A tryptophan on one helix of the target, an AAA+ ATPase domain-containing protein from Betaproteobacteria, offers a broad aromatic surface to a 67-residue minibinder. In the starting design, a binder helix and nearby loops gather around it, while a binder strand pairs with a target strand. Nothing here was measured: every structure and outcome comes from computational prediction.

Target: MTWIRRQQNLIIQGATGVGKTWLACAFGQQACRLKMPVLFYRASDLYGAITESLLDGSLPALKLSLSKPSLLILDDLGLGEMNQHASQFLLDVIDRRMRTGSLLITTQYPTDQWHGFFPDPTLADAILDRVVHQSHRLSLKGESMRKTMARKKMQSS

Starting binder: MKKLLDLEVDFNEEKLEKEGIKAGKEINEKNKDEFLKYFAAKVDFGSPKFLYALYIAEQIFELIDKQ

Structure prediction before any mutation:
């Protein structure tokens, strides 16, 4: 049974330019092969979409579209870009997805810095507790001397 | 037993292994019925970077599922 069907999350962490988006998209294509609906948003584009939906009254439609996919990919989550309203909206989406879907998040920041993504500490705690607790982690090494593929025999037990 | 994995992954564009790209190409051919109007515009699904990413993603996907 796939991790997505188990509502587990996946966090891809690594420096800018090491391939986080490419790998996230590859996971998305694999989920589609399993007939699981996937939605991709760059974090900055999501913030823009929330802002536009607030202005034109389409927030309920956006919330529904973010809540339905089996996998929601949030690419390039970062410090300081979300205001209180967008952060509250994101929490509501995460709450709605709790038993129905998985998140894949890419970021350059370690999880102990994620509190700074959101302006409200209580809201940040709620999001982190739900997302990170149920997460597999991938740390991408840029031009890394790590031979993860050549060393998989050592780690497969 | 459900185990949450914490892995280091080497995904270096300059070190793309030919065998990984070939494996990714085979995966990509199987995946051509793509669901993704929201997704398909984000990366070039034919590029060596994406084909290698598919190879890596399949290995990790299988590894997670074995937990």
């Amino acid at each position: 049974m796939t991790w997505i069907r188990r509502q587990q999350n996946l966090i891809i962490q690594g420096a800018t330019g090491v391939g986080k988006t490419w790998l996230a998209c590859a996971f998305g294509q694999q989920a589609c092969r399993l007939k699981m609906p996937v939605l991709f948003y760059r974090a900055s584009d999501l913030y823009g979409a929330i802002t536009e939906s607030l202005l034109d009254g389409s927030l309920p439609a956006l919330k529904l579209s973010l809540s339905k996919p089996s996998l929601l990919i949030l690419d390039d989550l970062g410090l300081g870009e979300m205001n209180q309203h967008a952060s509250q909206f994101l929490l509501d989406v995460i709450d709605r997805r709790m038993r129905t879907g998985s998140l894949l998040i890419t970021t350059q920041y370690p999880t102990d810095q994620w509190h700074g993504f959101f302006p409200d500490p209580t809201l940040a705690d709620a999001i982190l507790d739900r997302v990170v607790h149920q997460s597999h982690r991938l740390s991408l090494k840029g031009e890394s001397m790590r031979k993860t593929m050549a060393r998989k025999k050592m780690q497969s037990s | 037993m459900k185990k949450l994995l914490d892995l280091e992954v080497d995904f270096n564009e300059e070190k793309l292994e030919k065998e990984g790209i070939k494996a990714g190409k085979e995966i990509n051919e199987k995946n051509k019925d793509e669901f993704l109007k929201y997704f398909a515009a984000k990366v070039d699904f034919g590029s060596p970077k994406f084909l290698y990413a598919l190879y890596i993603a399949e290995q990790i996907f299988e590894l997670i599922d074995k937990q």

Each trial alters the binder and is compared with the working design, the best so far, which is replaced only by an improvement.

## Trial 1

What follows from V9A/A53T/I56Y?

Prediction: The modelled interaction gets weaker. On the binder strand, A9 keeps its backbone hydrogen bonds but loses valine's contact with target L138 and L140. In the second helix, Y56 gives up target L23, while T53 retains W22 and L23. Lost hydrophobic contact is a plausible cause.

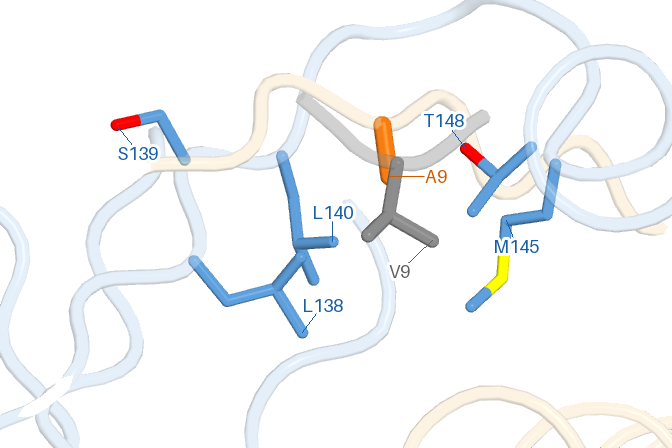
V9A near target L138, S139 and L140, with the old side chain gray, the new one orange and target residues blue. The close-ups each come from a single predicted structure, whose polar contacts are dashed; the text counts only contacts that most of the models share.

## Trial 2

How does the binder fare with V43P/F50T?

Prediction: Binding is expected to be much weaker, and no reliable pose emerges. Binder V43, in a loop, and F50, in the second helix, both lay against target W22 and C25, with F50 also reaching A26 and Q29. Altering both may disturb that patch too much in this design.

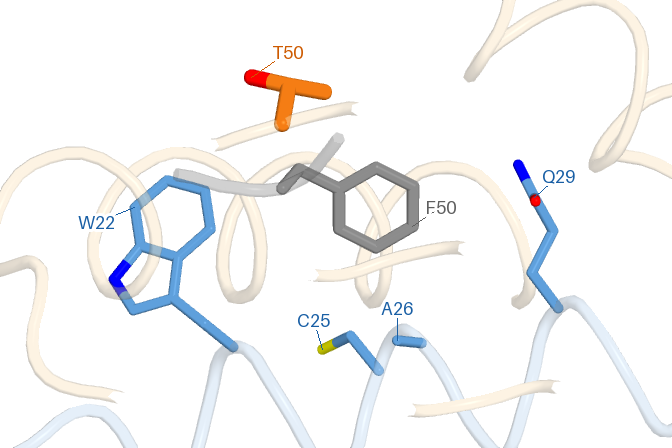
F50T laid onto the earlier pose, beside target W22, C25, A26 and Q29.

## Trial 3

What happens with the charged substitutions A53E/D65K?

Prediction: The modelled interaction gets far weaker, leaving the binder's placement uncertain. Binder A53 faced target W22 and L23, and D65 touched target T2. Burying a carboxylate against hydrophobic side chains is probably costly, though the charge reversal could also contribute.

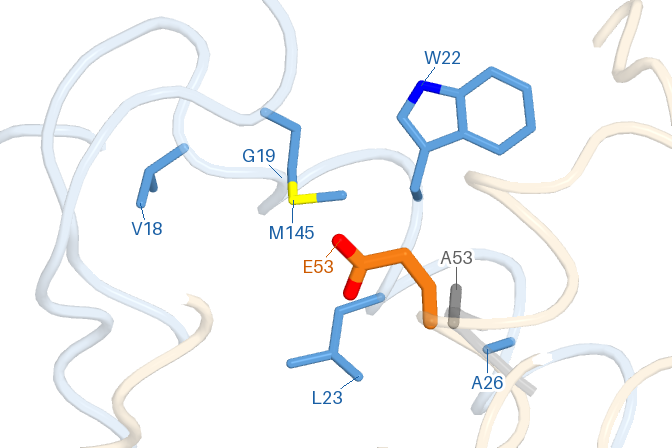
A53E with target W22, L23 and A26.

## Trial 4

What is the effect of K2Q/F39S?

Prediction: Computed binding hardly moves. Binder Q2 rests against target R6, which lysine only grazed, while loop residue S39 loses phenylalanine's contacts with target C25, G28 and F40. The ring may be dispensable here, or the changes may offset each other.

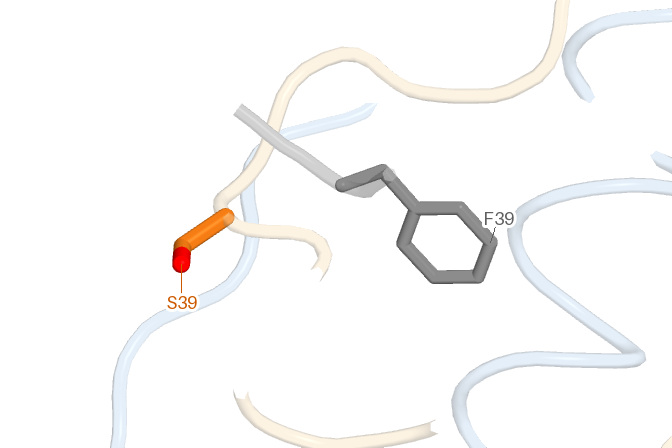
F39S, with the old binder laid onto the new pose and no target residue near enough to draw.

## Trial 5

Where does F35S/V43P lead?

Prediction: The modelled interaction gets stronger, and this becomes the working design. In the first helix, S35 only brushes target C32, where phenylalanine rested. P43 keeps target C25 but leaves W22, and binder D6, F11 and E34 gain target R137, V18 and R33, respectively. Proline may help set the loop's shape; trial 2 included it too, so its partner change evidently matters.

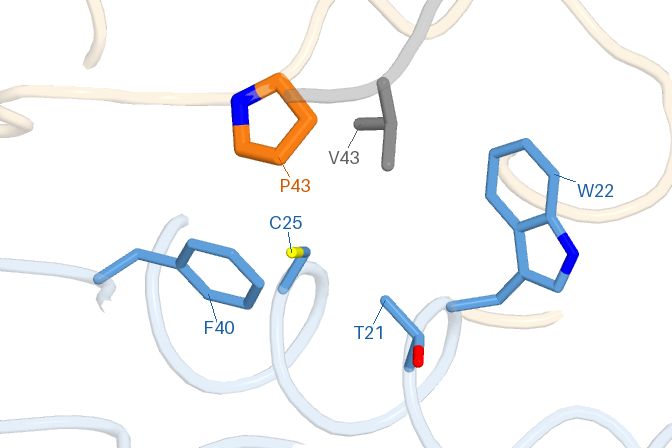
V43P beside target T21, W22, C25 and F40.

## Trial 6

How does L5M/N31D/A53M compare?

Prediction: Weaker binding is expected. Binder M5 preserves the backbone bonds to target H136 and R137, D31 trades a hydrogen bond to target R33 for a salt bridge, and M53 still meets target W22 and L23. Binder F11, however, loses target V18 and G19. Methionine may be too bulky at 53, but no change is isolated.

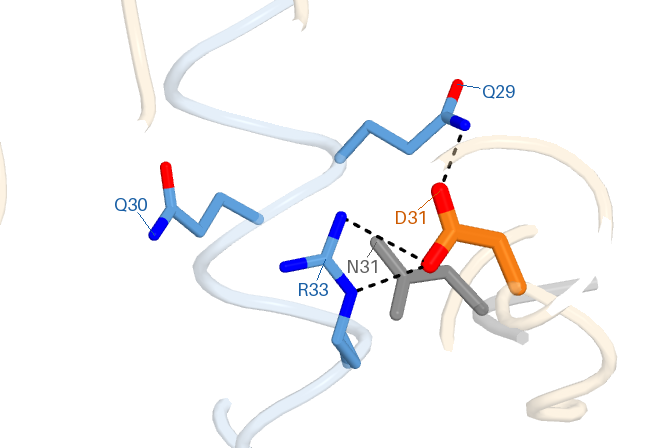
N31D with target Q29, Q30 and R33.

## Trial 7

What comes of A41I/A53T?

Prediction: The modelled interaction stays about level. Binder loop residue I41 reaches target L39, whereas alanine only skimmed F40. T53 keeps target W22 and L23. A small side chain thus seems tolerable at 53, pointing to the other changes in trial 1.

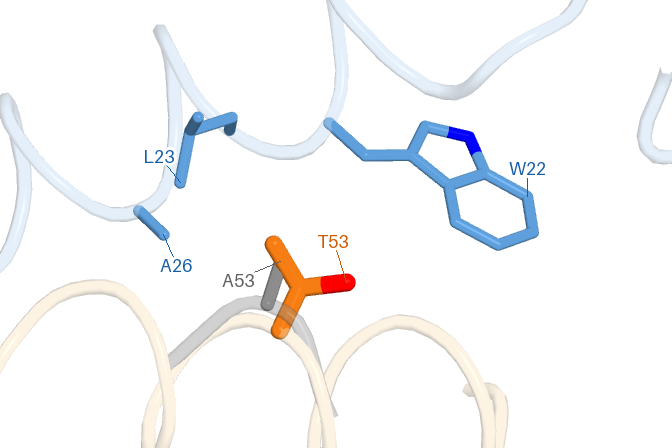
A53T beside target W22, L23 and A26.

## Trial 8

What does L5Q/N31W/F39V do?

Prediction: Computed binding is far weaker, with no dependable pose. Binder L5 bonded through its backbone to target H136 and R137, N31 hydrogen-bonded to target Q29 and R33, and F39 lay among target C25, G28, Q29, C32 and V38. Since serine was tolerated at 39, bulky tryptophan at the polar position 31 is a reasonable suspect.

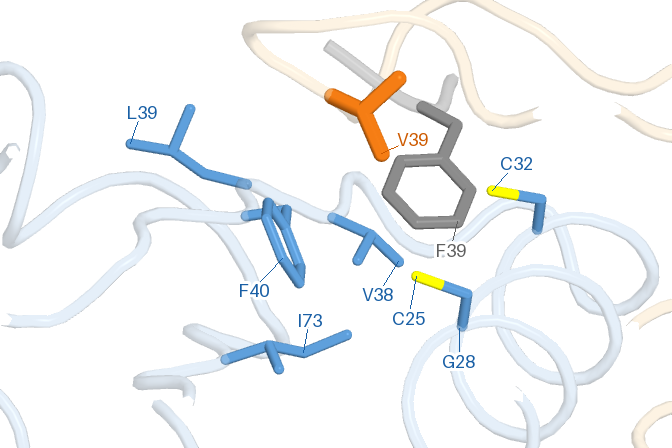
F39V laid onto the earlier pose, near target C25, G28, C32 and V38.

## Trial 9

How does the interface respond to F39Y/F50K/L54H?

Prediction: Little changes in predicted binding. Binder Y39 retains just a glancing contact with target C32, K50 keeps only target W22, and H54 meets target A26 and Q29 as leucine did. The contacts do not explain why these losses cost so little.

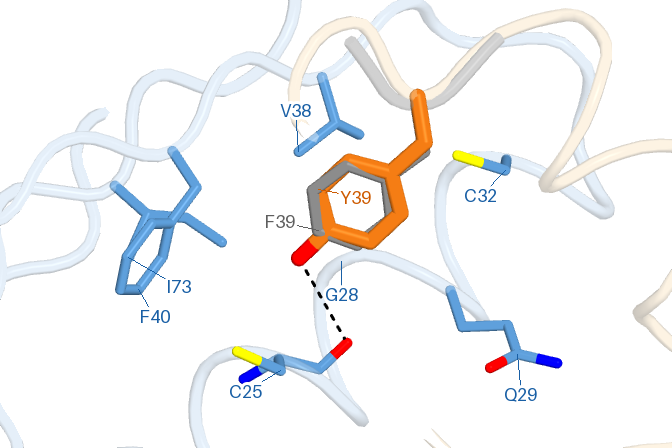
F39Y near target C25, G28, Q29 and C32.

## Trial 10

What results from D6E/I64M?

Prediction: The modelled interaction gets weaker, although binder E6 forms a salt bridge with target R137. Near the end of the second helix, M64 keeps target W3 and H136 and gains F27, but loses L10 and the backbone hydrogen bond to R6. Branched isoleucine may seat this end better.

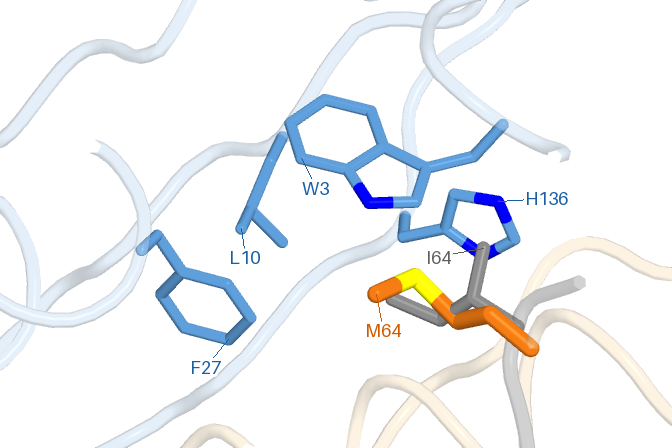
I64M among target W3, L10, F27 and H136.

## Trial 11

What happens when the second helix receives F50V/L54I?

Prediction: Predicted binding is much weaker. Binder V50 keeps only target W22, and I54 only A26, so both leave Q29. Trial 9 tolerated similar losses at 50, so the cause may be position 54, or the pairing of two beta-branched residues, which tend to suit helices poorly.

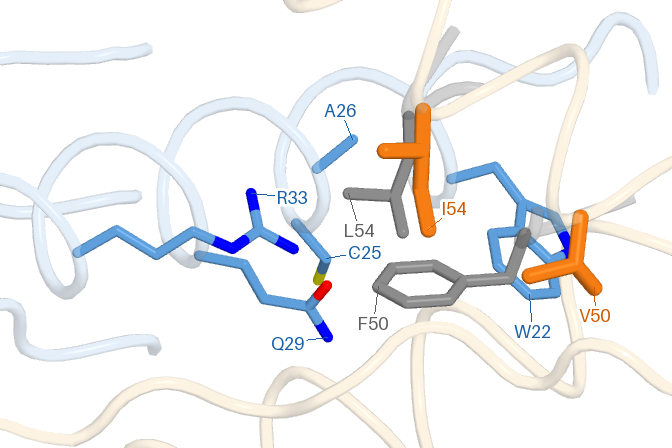
F50V and L54I facing target W22, C25, A26 and Q29.

## Trial 12

How does D6V/N12D/F45I turn out?

Prediction: The modelled interaction gets weaker, and the pose shifts. Binder V6 only grazes target R137, which aspartate lay against, and D12 loses a faint contact with target E143. Binder loop position 45 has no steady contact before or after. Removing an acid beside the arginine may hurt, but the shift obscures the cause.

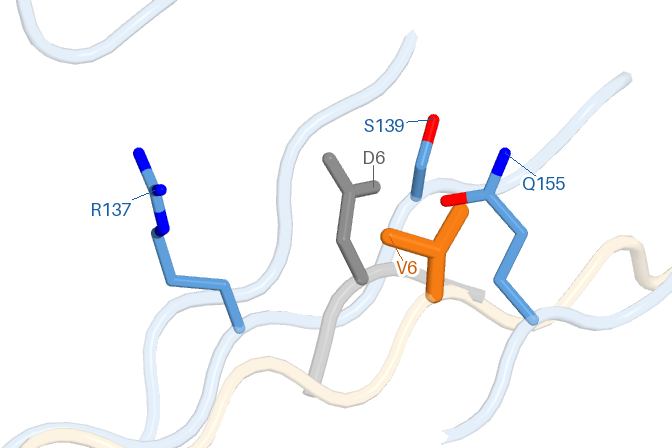
D6V near target R137 and S139, with the old binder laid onto the new pose.

## Trial 13

What do the loop changes A41Y/K42A/D44T bring?

Prediction: Predicted binding is stronger, and all three enter the working design. The binder's new Y41 lies against target L39 and Y41, while binder A40 gains backbone hydrogen bonding with target F40. Binder A42 only skims F40, and position 44 stays out of steady contact. The aromatic ring may help the loop settle along this target strand.

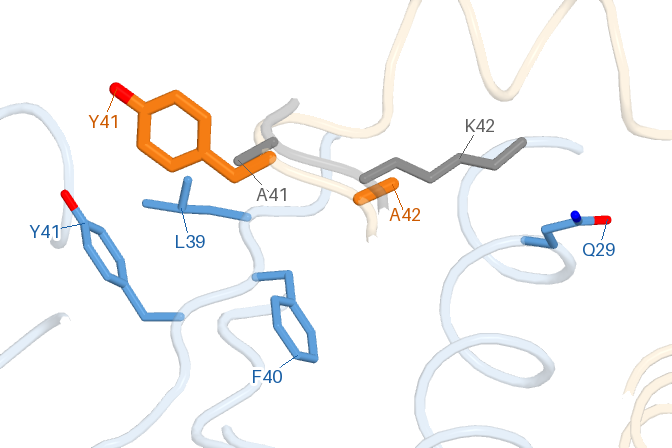
A41Y and K42A beside target L39, F40 and Y41.

## Trial 14

What follows when two loops receive E14R/A40K?

Prediction: The modelled interaction gets stronger, so both changes are kept. Binder E14 touched target T148 but sat near the like-charged E143; R14 makes no steady contact. Binder K40 retains alanine's backbone bonds to target V38 and F40. Relief of charge repulsion is a plausible explanation.

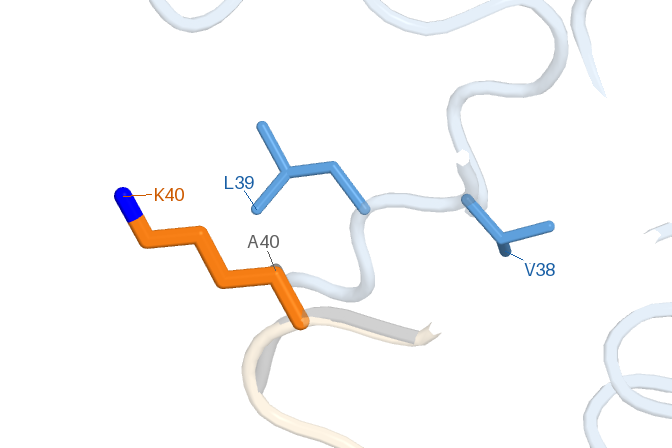
A40K alongside target V38 and L39.

## Trial 15

What is the outcome of N12D/F50T?

Prediction: Computed binding is stronger, giving a new working design. Binder D12 reaches target G142 despite the nearby negative E143, which now forms a salt bridge with binder R14. T50 keeps only target W22, and binder P43 gains that ring too. Both changes appeared in earlier variants predicted to bind more weakly, so their effects probably depend on the surrounding sequence.

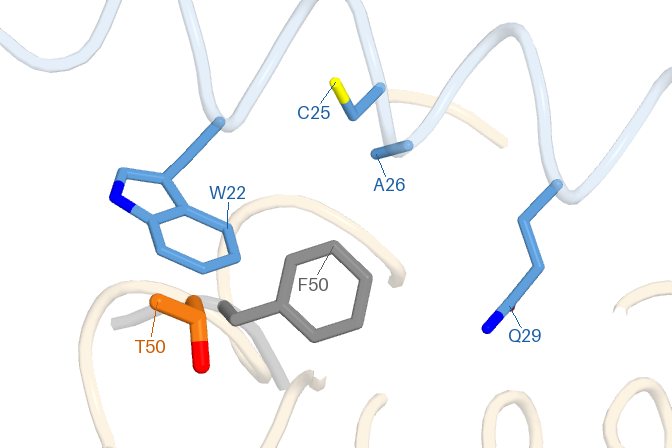
F50T with target W22, C25, A26 and Q29.

## Trial 16

How does D33K/I60V compare?

Prediction: The modelled interaction is essentially unchanged. Binder position 33 has no steady target contact with either charge. V60, in the second helix, keeps isoleucine's contacts with target F27 and L138, suggesting that a slightly smaller hydrophobic side chain suffices.

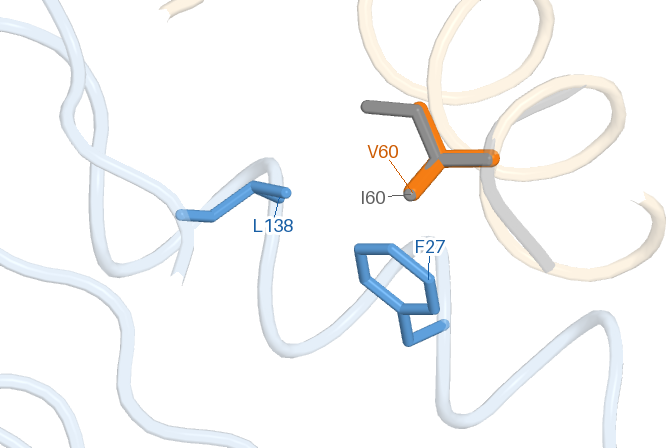
V60 replacing I60 beside target F27 and L138.

## Trial 17

What comes of L4M/E58D?

Prediction: Expected binding stays about the same. Binder M4 adds target Q8 to leucine's contacts with Q134, S135 and H136. Binder D58 stays against target Q30, gaining a hydrogen bond to it and a salt bridge to R33. Such polar bonds may gain little over bonds to water.

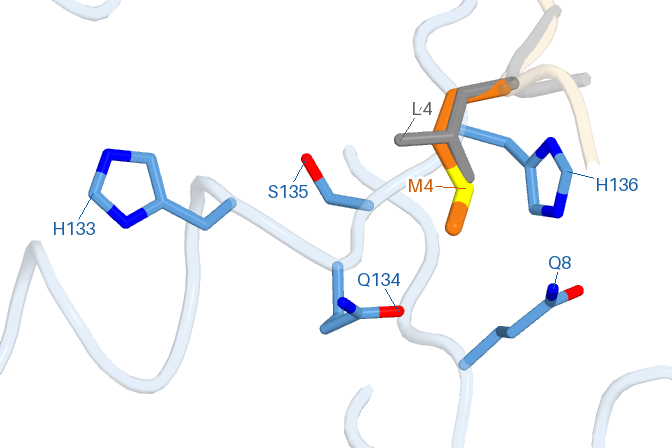
L4M near target Q8, Q134, S135 and H136.

## Trial 18

What does Y38M/G46D do?

Prediction: The modelled interaction holds steady. Binder M38 matches tyrosine's contacts with target C32, K35, M36 and P37, and its backbone bonding to V38. Binder loop position 46 stays without a steady partner. An aromatic ring seems unnecessary at 38.

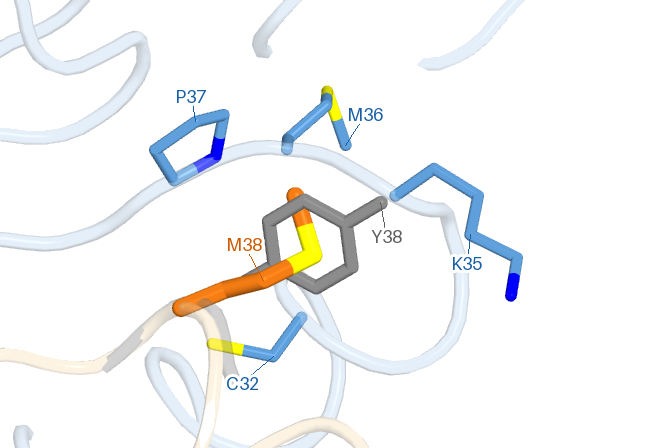
Y38M beside target C32, K35, M36 and P37.

## The overall design

The best design comes from trial 15 and carries N12D/E14R/F35S/A40K/A41Y/K42A/V43P/D44T/F50T. Its predicted binding is far stronger than the starting design's, with a confidently modelled interface. Binder F45 now covers target W22, C25, A26 and Q29, as F50 once did, which may explain why threonine suits position 50 here.

Final binder: MKKLLDLEVDFDERKLEKEGIKAGKEINEKNKDESLKYFKYAPTFGSPKTLYALYIAEQIFELIDKQ

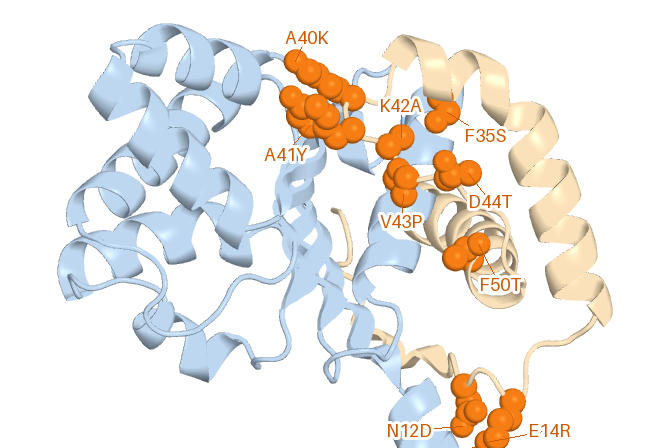
The final complex, with the target pale blue, the binder pale orange and side chains that differ from the start as orange spheres.

## What this target wants

The predictions favor backbone pairing along two target strands: binder positions 5, 7, 9 and 11 with target H136 to K141, and binder 38 and 40 with target V38 and F40. Hydrophobic side chains accompany them, notably binder V9 against target L140 and an aromatic at binder 41 beside target L39 and Y41.

Around target W22, the favored arrangement has binder P43, F45 and T50, with a small, uncharged residue at 53. Binder L54, I56, I60, F61 and I64 continue the largely hydrophobic contact past target A26, L23 and F27 to W3. At the polar edges, the models favor binder N31 by target Q29, D6 by R137 and R14 by E143.

They argue against charge or bulk at binder 53, tryptophan at 31, the V50/I54 pair, and shrinking V9 while enlarging I56. These are inferences from combined changes, and an added salt bridge is no guarantee of stronger predicted binding.